# Changing a minibinder against a bacterial SRPBCC family protein

The target is an SRPBCC family protein from bacteria.

Target sequence: MFVSYFSQVPVPFDVAVERLEPVLGELGGWAHEAYRNGEELRARIGVGKAAPVIAKTVVLEMATPERGPDSLIIPVSWRATGAPMLFPMMRADLHLTRVSKDTTQIRLSGSYTVPLGSIGQIFDDALLHRIAEGTIENFVNRIAEALTTTPRE

Starting binder: HNSEEDEENKEFLKDIRGSLRTLEYGLENVQDKYRSGEISSRKYRRYLRRLYNFADFLLKQLEERDIPGAEDLAKEVERAMSEIEELLKQ

In silico complex, binder last:
């Protein structure tokens, strides 16, 4: 399914890119946090509030960033370890875009795939879309937070 | 020789078993909602079919990987599928 979420930060584009570069290595951990929050939402809303939650490790992969004067695009994907065919996976582009001299847009857009004939068949399509959007919202907001605060050393 | 493969197989089986537990909880919850009138017979049967398809997928993954010692787990999945089939016949 197609998903897209954006946030705007009160930071010039060049500063946002500068702040993003040192935290690229942390994106994997933030993907893991986003994934965990999505699984908690799935269990609470979809199956029931007492449903068991499967703890999973998620691996993030990034392709080479594509930098232009007013944009930065980083292809990203994540999938679970172990039996990855049982869990959602994402293939998307992370966009940083100049909106004005003082404002940068952060967007994640792409596909969020729930395996066919598997756990995704338990839920309504609307629920699956909400889980996917909540997951990428969490991920994007974590990035936005990092770009609006002083970089850590 | 295959210590890393053994750990990968263990994680794989853990994920299948966890997914089966999620399926079993979902099956109980769907039955409770139907008994209480919260969902219609049409939705009940649709959810049962979805749970069956999920169980069938778990079984196929187990069979493709062919891990020694996974036979009991495969039988657990098959029992869940049989239970759902019986519910669909009603």
């Amino acid at each position: 399914m197609f998903v897209s979420y954006f946030s705007q930060v009160p930071v010039p584009f060049d500063v946002a890119v500068e702040r993003l570069e040192p935290v690229l290595g942390e994106l994997g951990g933030w993907a893991h946090e986003a994934y965990r929050n999505g699984e908690e939402l799935r269990a609470r809303i979809g199956v029931g509030k007492a449903a068991p939650v499967i703890a999973k490790t998620v691996v993030l992969e990034m392709a080479t960033p594509e930098r232009g004067p007013d944009s930065l695009i980083i292809p990203v994907s994540w999938r679970a370890t172990g039996a990855p065919m049982l869990f959602p996976m994402m293939r998307a582009d992370l966009h940083l875009t100049r909106v004005s001299k003082d404002t940068t847009q952060i967007r994640l857009s792409g596909s969020y795939t729930v395996p066919l004939g598997s756990i995704g068949q338990i839920f309504d399509d609307a629920l699956l879309h909400r889980i996917a959007e909540g997951t990428i919202e969490n991920f994007v907001n974590r990035i936005a937070e990092a770009l609006t605060t002083t970089p850590r050393e | 020789h295959n210590s890393e493969e053994d750990e990968e197989n263990k994680e794989f089986l853990k994920d299948i078993r966890g997914s089966l537990r999620t399926l079993e909880y979902g099956l109980e919850n769907v039955q409770d909602k139907y008994r209480s009138g919260e969902i219609s017979s049409r939705k009940y049967r649709r959810y049962l079919r979805r749970l069956y398809n999920f169980a069938d997928f778990l079984l196929k993954q187990l069979e493709e990987r062919d891990i020694p010692g996974a036979e009991d787990l495969a039988k657990e999945v098959e029992r869940a599928m049989s239970e759902i089939e019986e519910l669909l016949k009603q």

All structures and binding outcomes here are computed rather than measured.

## Phe57 to Ile

Q: Is the binder's Phe57 to Ile mutant predicted to be better, worse or tied?

A: Worse. A smaller, branched side chain replaces an aromatic ring on binder helix 2. Neither version can be placed reliably on the target, so contacts cannot explain the loss. The starting design remains the baseline.

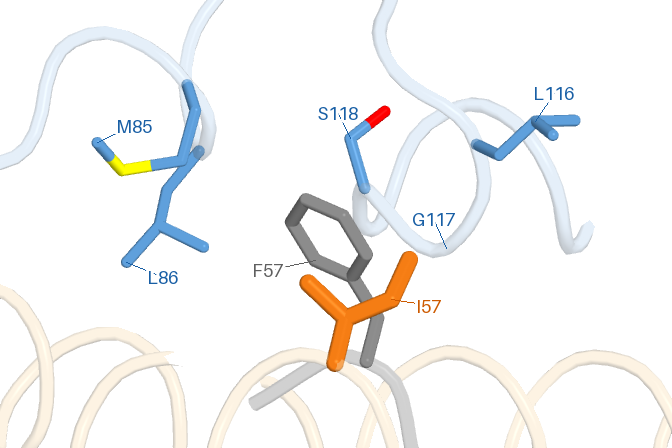
Phe57 to Ile, with the old side chain gray, the new one orange and target residues, including Met85, Leu86 and Leu116, blue. Here and below, any dashes link polar atoms that lie close in one sampled model; the description keeps to bonds found in a majority of the models.

## Phe12 to Tyr, Asp15 to Glu, Leu58 to Ile

Q: Any binding benefit from Phe12 to Tyr, Asp15 to Glu and Leu58 to Ile?

A: None; the set is a predicted liability and is dropped. Helix 1 gains a hydroxyl and a longer acid, while a helix 2 side chain branches differently. The binding position stays uncertain, and no single change can be blamed.

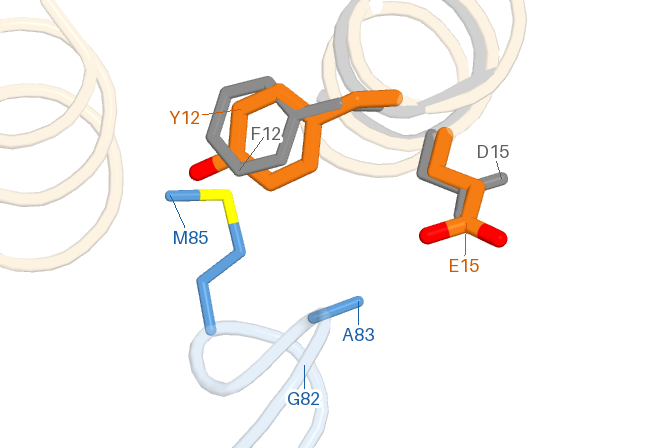
Asp15 to Glu and Phe12 to Tyr near target Gly82, Ala83 and Met85, with the old binder overlaid on the new pose.

## Thr22 to Asn, Tyr47 to Leu, Leu51 to His

Q: Does the binder hold on more tightly with Thr22 to Asn, Tyr47 to Leu and Leu51 to His?

A: Seemingly not; its predicted grip stays similar. Shape and polarity shift on helices 1 and 2, with no dependable contacts to interpret. The baseline stands.

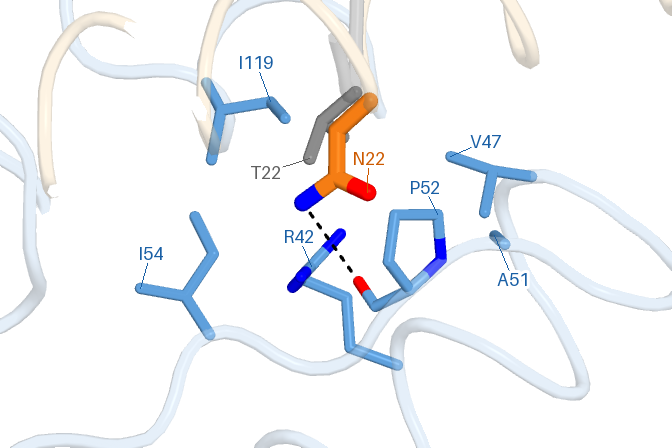
Thr22 to Asn near target Pro52, Ile54 and Ile119.

## Arg50 to Glu, Gln61 to Asn

Q: Better, worse or a tie for Arg50 to Glu with Gln61 to Asn?

A: Worse, by prediction, so neither is kept. On helix 2, one change reverses a charge and the other shortens an amide. Their effects cannot be separated.

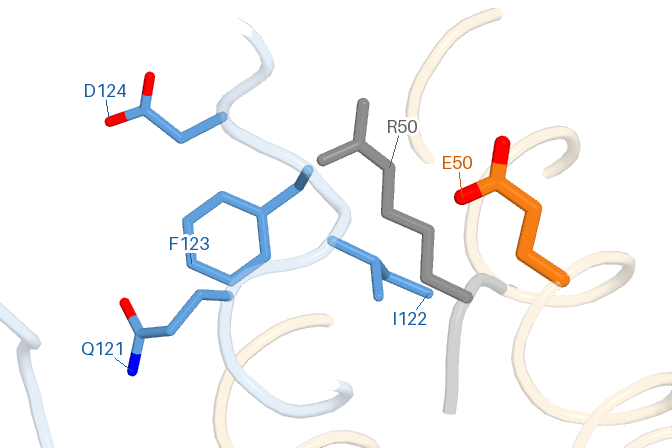
Arg50 to Glu near target Ile122, Phe123 and Asp124.

## Asp15 to Val, Tyr47 to Arg

Q: Does binding benefit from Asp15 to Val and Tyr47 to Arg?

A: No, the pair is a computed liability and is discarded. Removing an acid and adding a base makes the binder more positive, but how it meets the target remains unresolved.

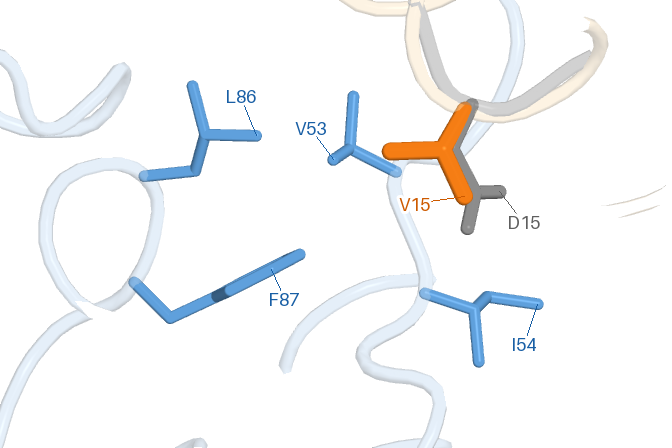
Asp15 to Val near target Ile54, Leu86 and Phe87, with the old binder overlaid on the new pose.

## Gln61 to Asp

Q: Does the Gln61 to Asp mutant grip more tightly?

A: Seemingly not; its modelled grip loosens, and Gln61 stays. Both mutants that shorten this side chain lose ground, so reach may matter, though no trustworthy structure confirms it.

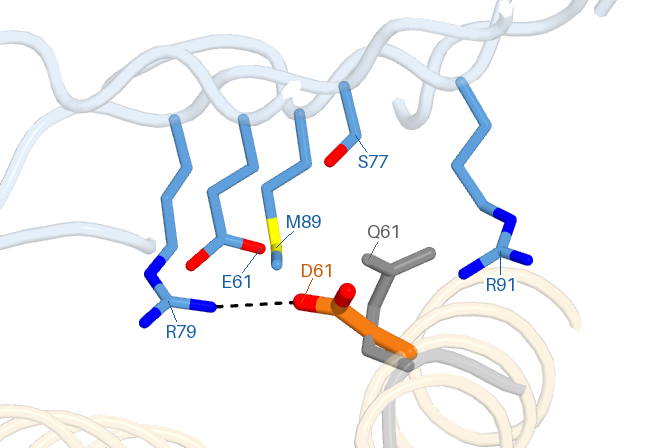
Gln61 to Asp near target Arg79, Met89 and Arg91, with the old binder overlaid on the new pose.

## Asp15 to Ser, Ile16 to Ala, Ser19 to Gly

Q: Which label fits Asp15 to Ser, Ile16 to Ala and Ser19 to Gly: better, worse or tie?

A: Worse, as computed, and the baseline holds. All three trim helix 1 side chains, and glycine may destabilize the helix. Without a settled pose, that is conjecture.

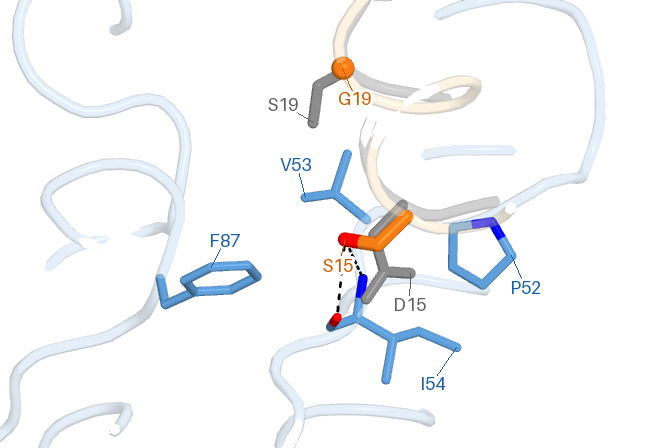
Asp15 to Ser and Ser19 to Gly near target Pro52, Ile54 and Phe87, with the old binder overlaid on the new pose.

## Arg50 to Val

Q: Any binding benefit from Arg50 to Val?

A: None; it is an expected liability and is dropped. Valine lacks arginine's charge and reach and suits helices less well. Any of these could contribute.

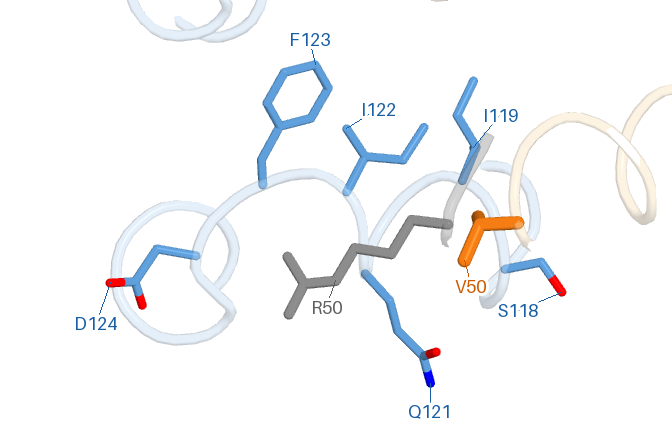
Arg50 to Val near target Ile119, Ile122 and Asp124.

## Tyr47 to Arg

Q: Does Tyr47 to Arg alone tighten the binder's hold?

A: Seemingly not; the predicted hold is similar, and the baseline stays. This suggests that the earlier loss with Asp15 to Val owes more to replacing Asp15, although the poses are doubtful.

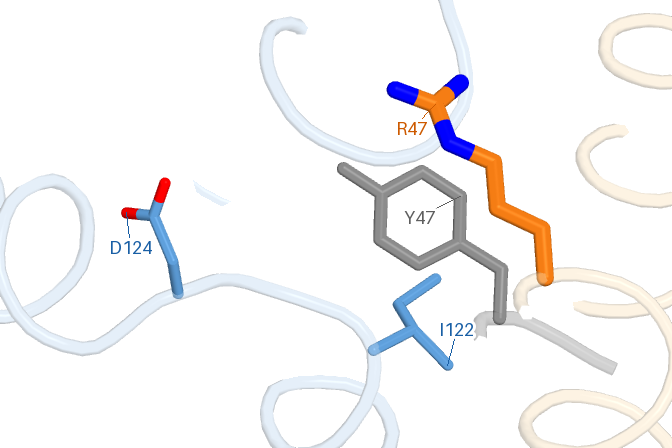
Tyr47 to Arg near target Ile122 and Asp124.

## Arg50 to Ser

Q: Is the Arg50 to Ser mutant better, worse or tied?

A: Predicted worse, so Arg50 remains. Mutants with acidic, hydrophobic and small polar replacements all fall behind, suggesting that a long, positive side chain is useful here.

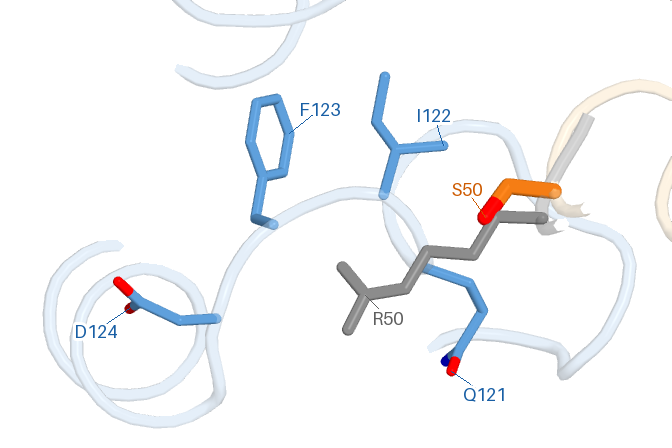
Arg50 to Ser near target Ile122, Phe123 and Asp124.

## Ser19 to Val

Q: Any binding benefit from Ser19 to Val?

A: Yes, a large predicted benefit. With serine the binder has no well-defined position, whereas Val19 on helix 1 nestles against target Leu86, Phe87 and Leu116. Trading a hydroxyl for a compact hydrocarbon plausibly anchors the helix on this hydrophobic patch. This mutant becomes the baseline.

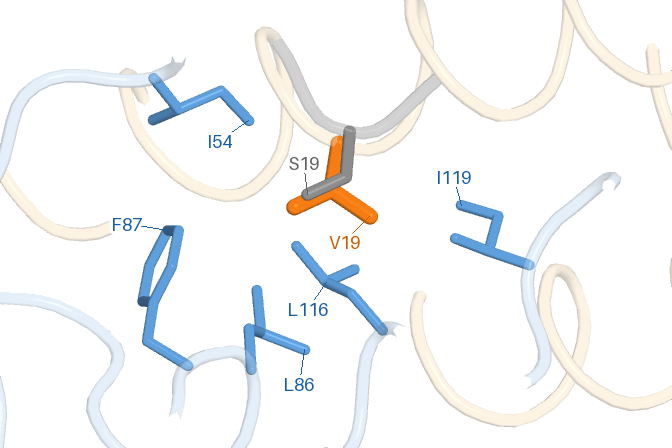
Ser19 to Val near target Leu86, Phe87 and Leu116.

## Tyr47 to Phe

Q: Does the Tyr47 to Phe mutant hold on more tightly?

A: Seemingly not; its computed grip loosens, and the baseline is unchanged. This helix 2 ring rests against target Ile122 with or without its hydroxyl, so the contacts leave the loss unexplained.

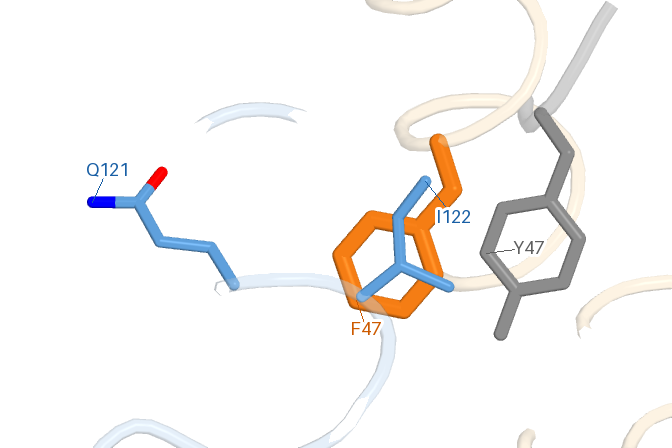
Tyr47 to Phe near target Gln121 and Ile122.

## Tyr25 to Asp

Q: Better, worse or a tie for Tyr25 to Asp?

A: Far worse, by prediction, and it is discarded. Tyr25 on helix 1 lies against target loop residues Ala51 and Pro52, while aspartate only grazes target Lys49 and Ala51. The short, charged side chain probably cannot replace the ring's cover of this nonpolar surface.

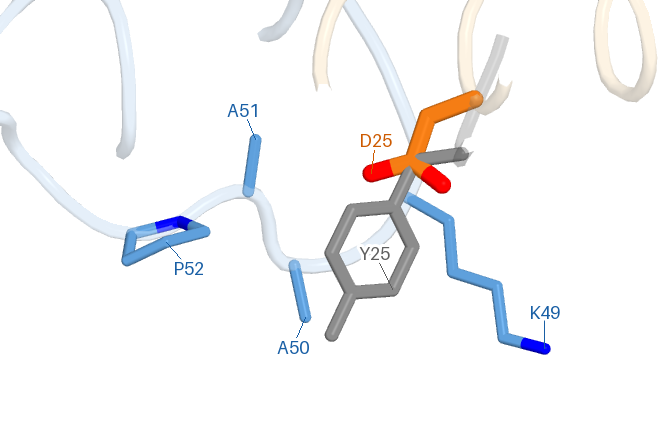
Tyr25 to Asp near target Lys49, Ala51 and Pro52.

## Thr22 to Ile, Tyr25 to His

Q: Does binding benefit from Thr22 to Ile with Tyr25 to His?

A: Yes, a benefit is predicted, and both join the baseline. On helix 1, Thr22 touches target Ile119, while Ile22 also reaches target Pro52 and Ile54, a good chemical match for its hydrocarbon. His25 keeps the ring contact with target Ala51 and Pro52 and adds hydrogen bonds to the backbone of target Lys49 and Ala50.

Elsewhere, binder Leu51 gains contact with target Ile119, and binder Phe54 with target Leu86. Either change, or both, could drive the gain.

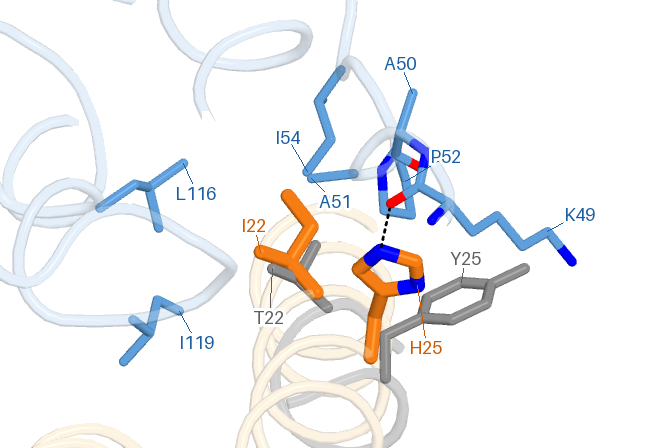
Thr22 to Ile and Tyr25 to His near target Lys49, Ala50, Pro52, Ile54 and Ile119.

## Tyr47 to Phe, Phe54 to Ala, Ala74 to Lys

Q: Do Tyr47 to Phe, Phe54 to Ala and Ala74 to Lys tighten the grip?

A: Seemingly yes, as modelled, and all three carry forward. In the baseline, Tyr47 only brushes target Phe123, whereas Phe47 sits against target Ile122. Phe54 contacts target Leu86, Pro115, Leu116 and Ile119, but Ala54 merely skims the last two. Position 74 on helix 3 makes no lasting target contact either way.

Binder Arg50 gains a salt bridge with target Asp125. Removing the bulky ring may let helix 2 settle differently, but no change can be credited alone, and Tyr47 to Phe by itself loses on the earlier baseline.

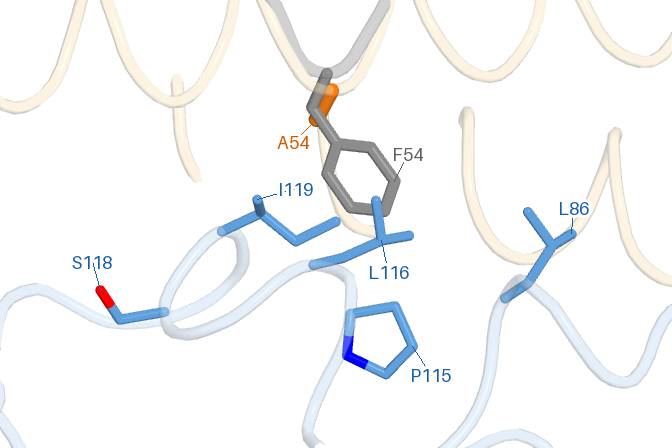
Phe54 to Ala near target Leu86, Pro115, Leu116 and Ile119.

## Glu11 to Asn, Val19 to Leu

Q: Is the mutant with Glu11 to Asn and Val19 to Leu better, worse or tied?

A: Far worse, as computed, so both are dropped. In the baseline, Glu11 on helix 1 forms a salt bridge with target Lys56 and a hydrogen bond with target Thr81, while Val19 occupies the hydrophobic patch. The mutant can no longer be placed reliably. Neutral asparagine cannot form that bridge and leucine may fit the patch poorly, so either could be responsible.

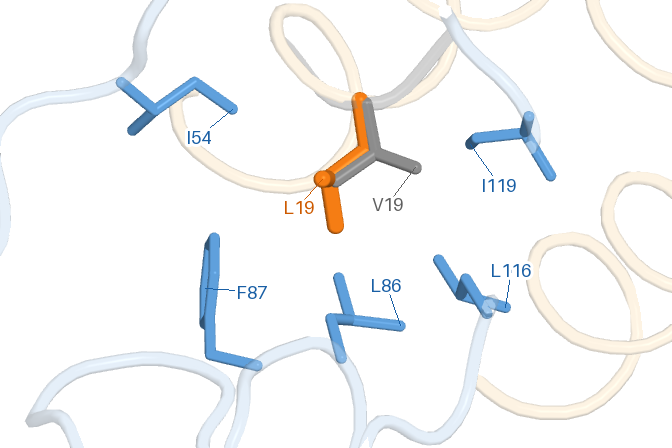
Val19 to Leu near target Leu86, Phe87 and Leu116, with the mutant overlaid on the earlier design's pose.

## Glu24 to Arg

Q: Any binding benefit from Glu24 to Arg?

A: Yes, a predicted benefit, and it is kept. Neither side chain at this helix 1 position touches the target consistently, so contacts do not explain the gain. The charge reversal might act through longer-range electrostatics or within the binder.

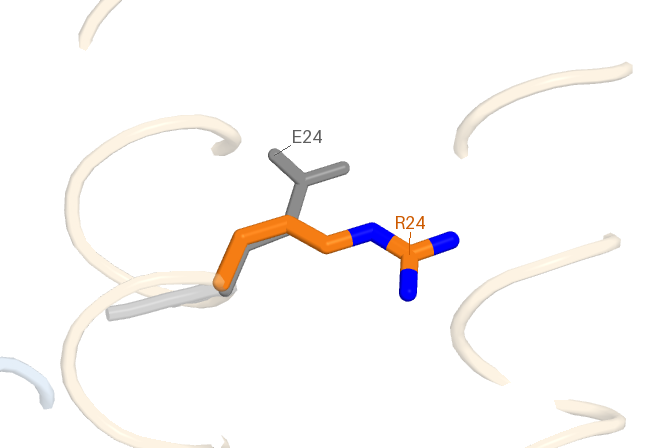
Glu24 to Arg, with no target residue close enough to draw.

## What this target wants from a binder

The best design is predicted to bind far better than the start. It carries Ser19 to Val, Thr22 to Ile, Glu24 to Arg, Tyr25 to His, Tyr47 to Phe, Phe54 to Ala and Ala74 to Lys.

Final binder: HNSEEDEENKEFLKDIRGVLRILRHGLENVQDKYRSGEISSRKYRRFLRRLYNAADFLLKQLEERDIPGAEDLKKEVERAMSEIEELLKQ

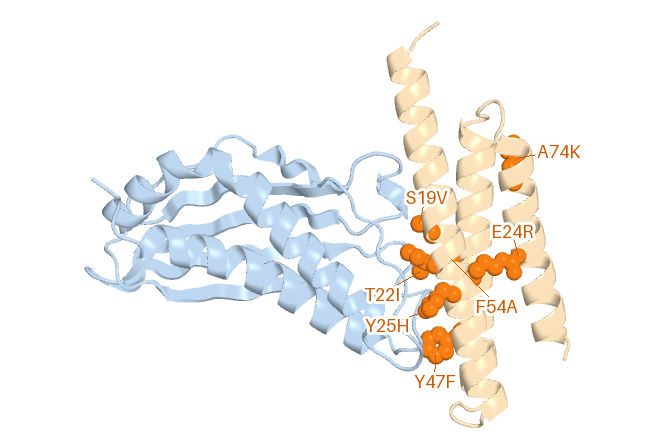
The final complex, with the target pale blue, the binder pale orange and side chains that differ from the start as orange spheres.

The predictions favor a hydrophobic center. Binder Val19, on target Leu86 and Phe87, gives the clearest single gain. Binder Ile22 and Leu51 meet target Ile119, while binder Phe12, Ile16, Phe57, Leu58 and Gln61 gather around target Met85 and Leu86. Binder Val30 and Phe47 cover target Ile122, though Phe47 and the small Ala54 are favored only as part of a combination.

Around that center, the predictions favor matched polar groups. Binder acids Glu11 and Asp15 pair with target Lys56, and binder Arg50 with target Asp125. A hydrogen-bonding ring at binder position 25 suits the target loop from Lys49 to Pro52, and arginine is preferred to glutamate at binder position 24.

They argue against serine at binder position 19, a short acid at 25 or 61, isoleucine at 57 and replacing Arg50. Mutants that replace Asp15, or pair Asn11 with Leu19, also fare poorly, although that evidence comes only from combined changes.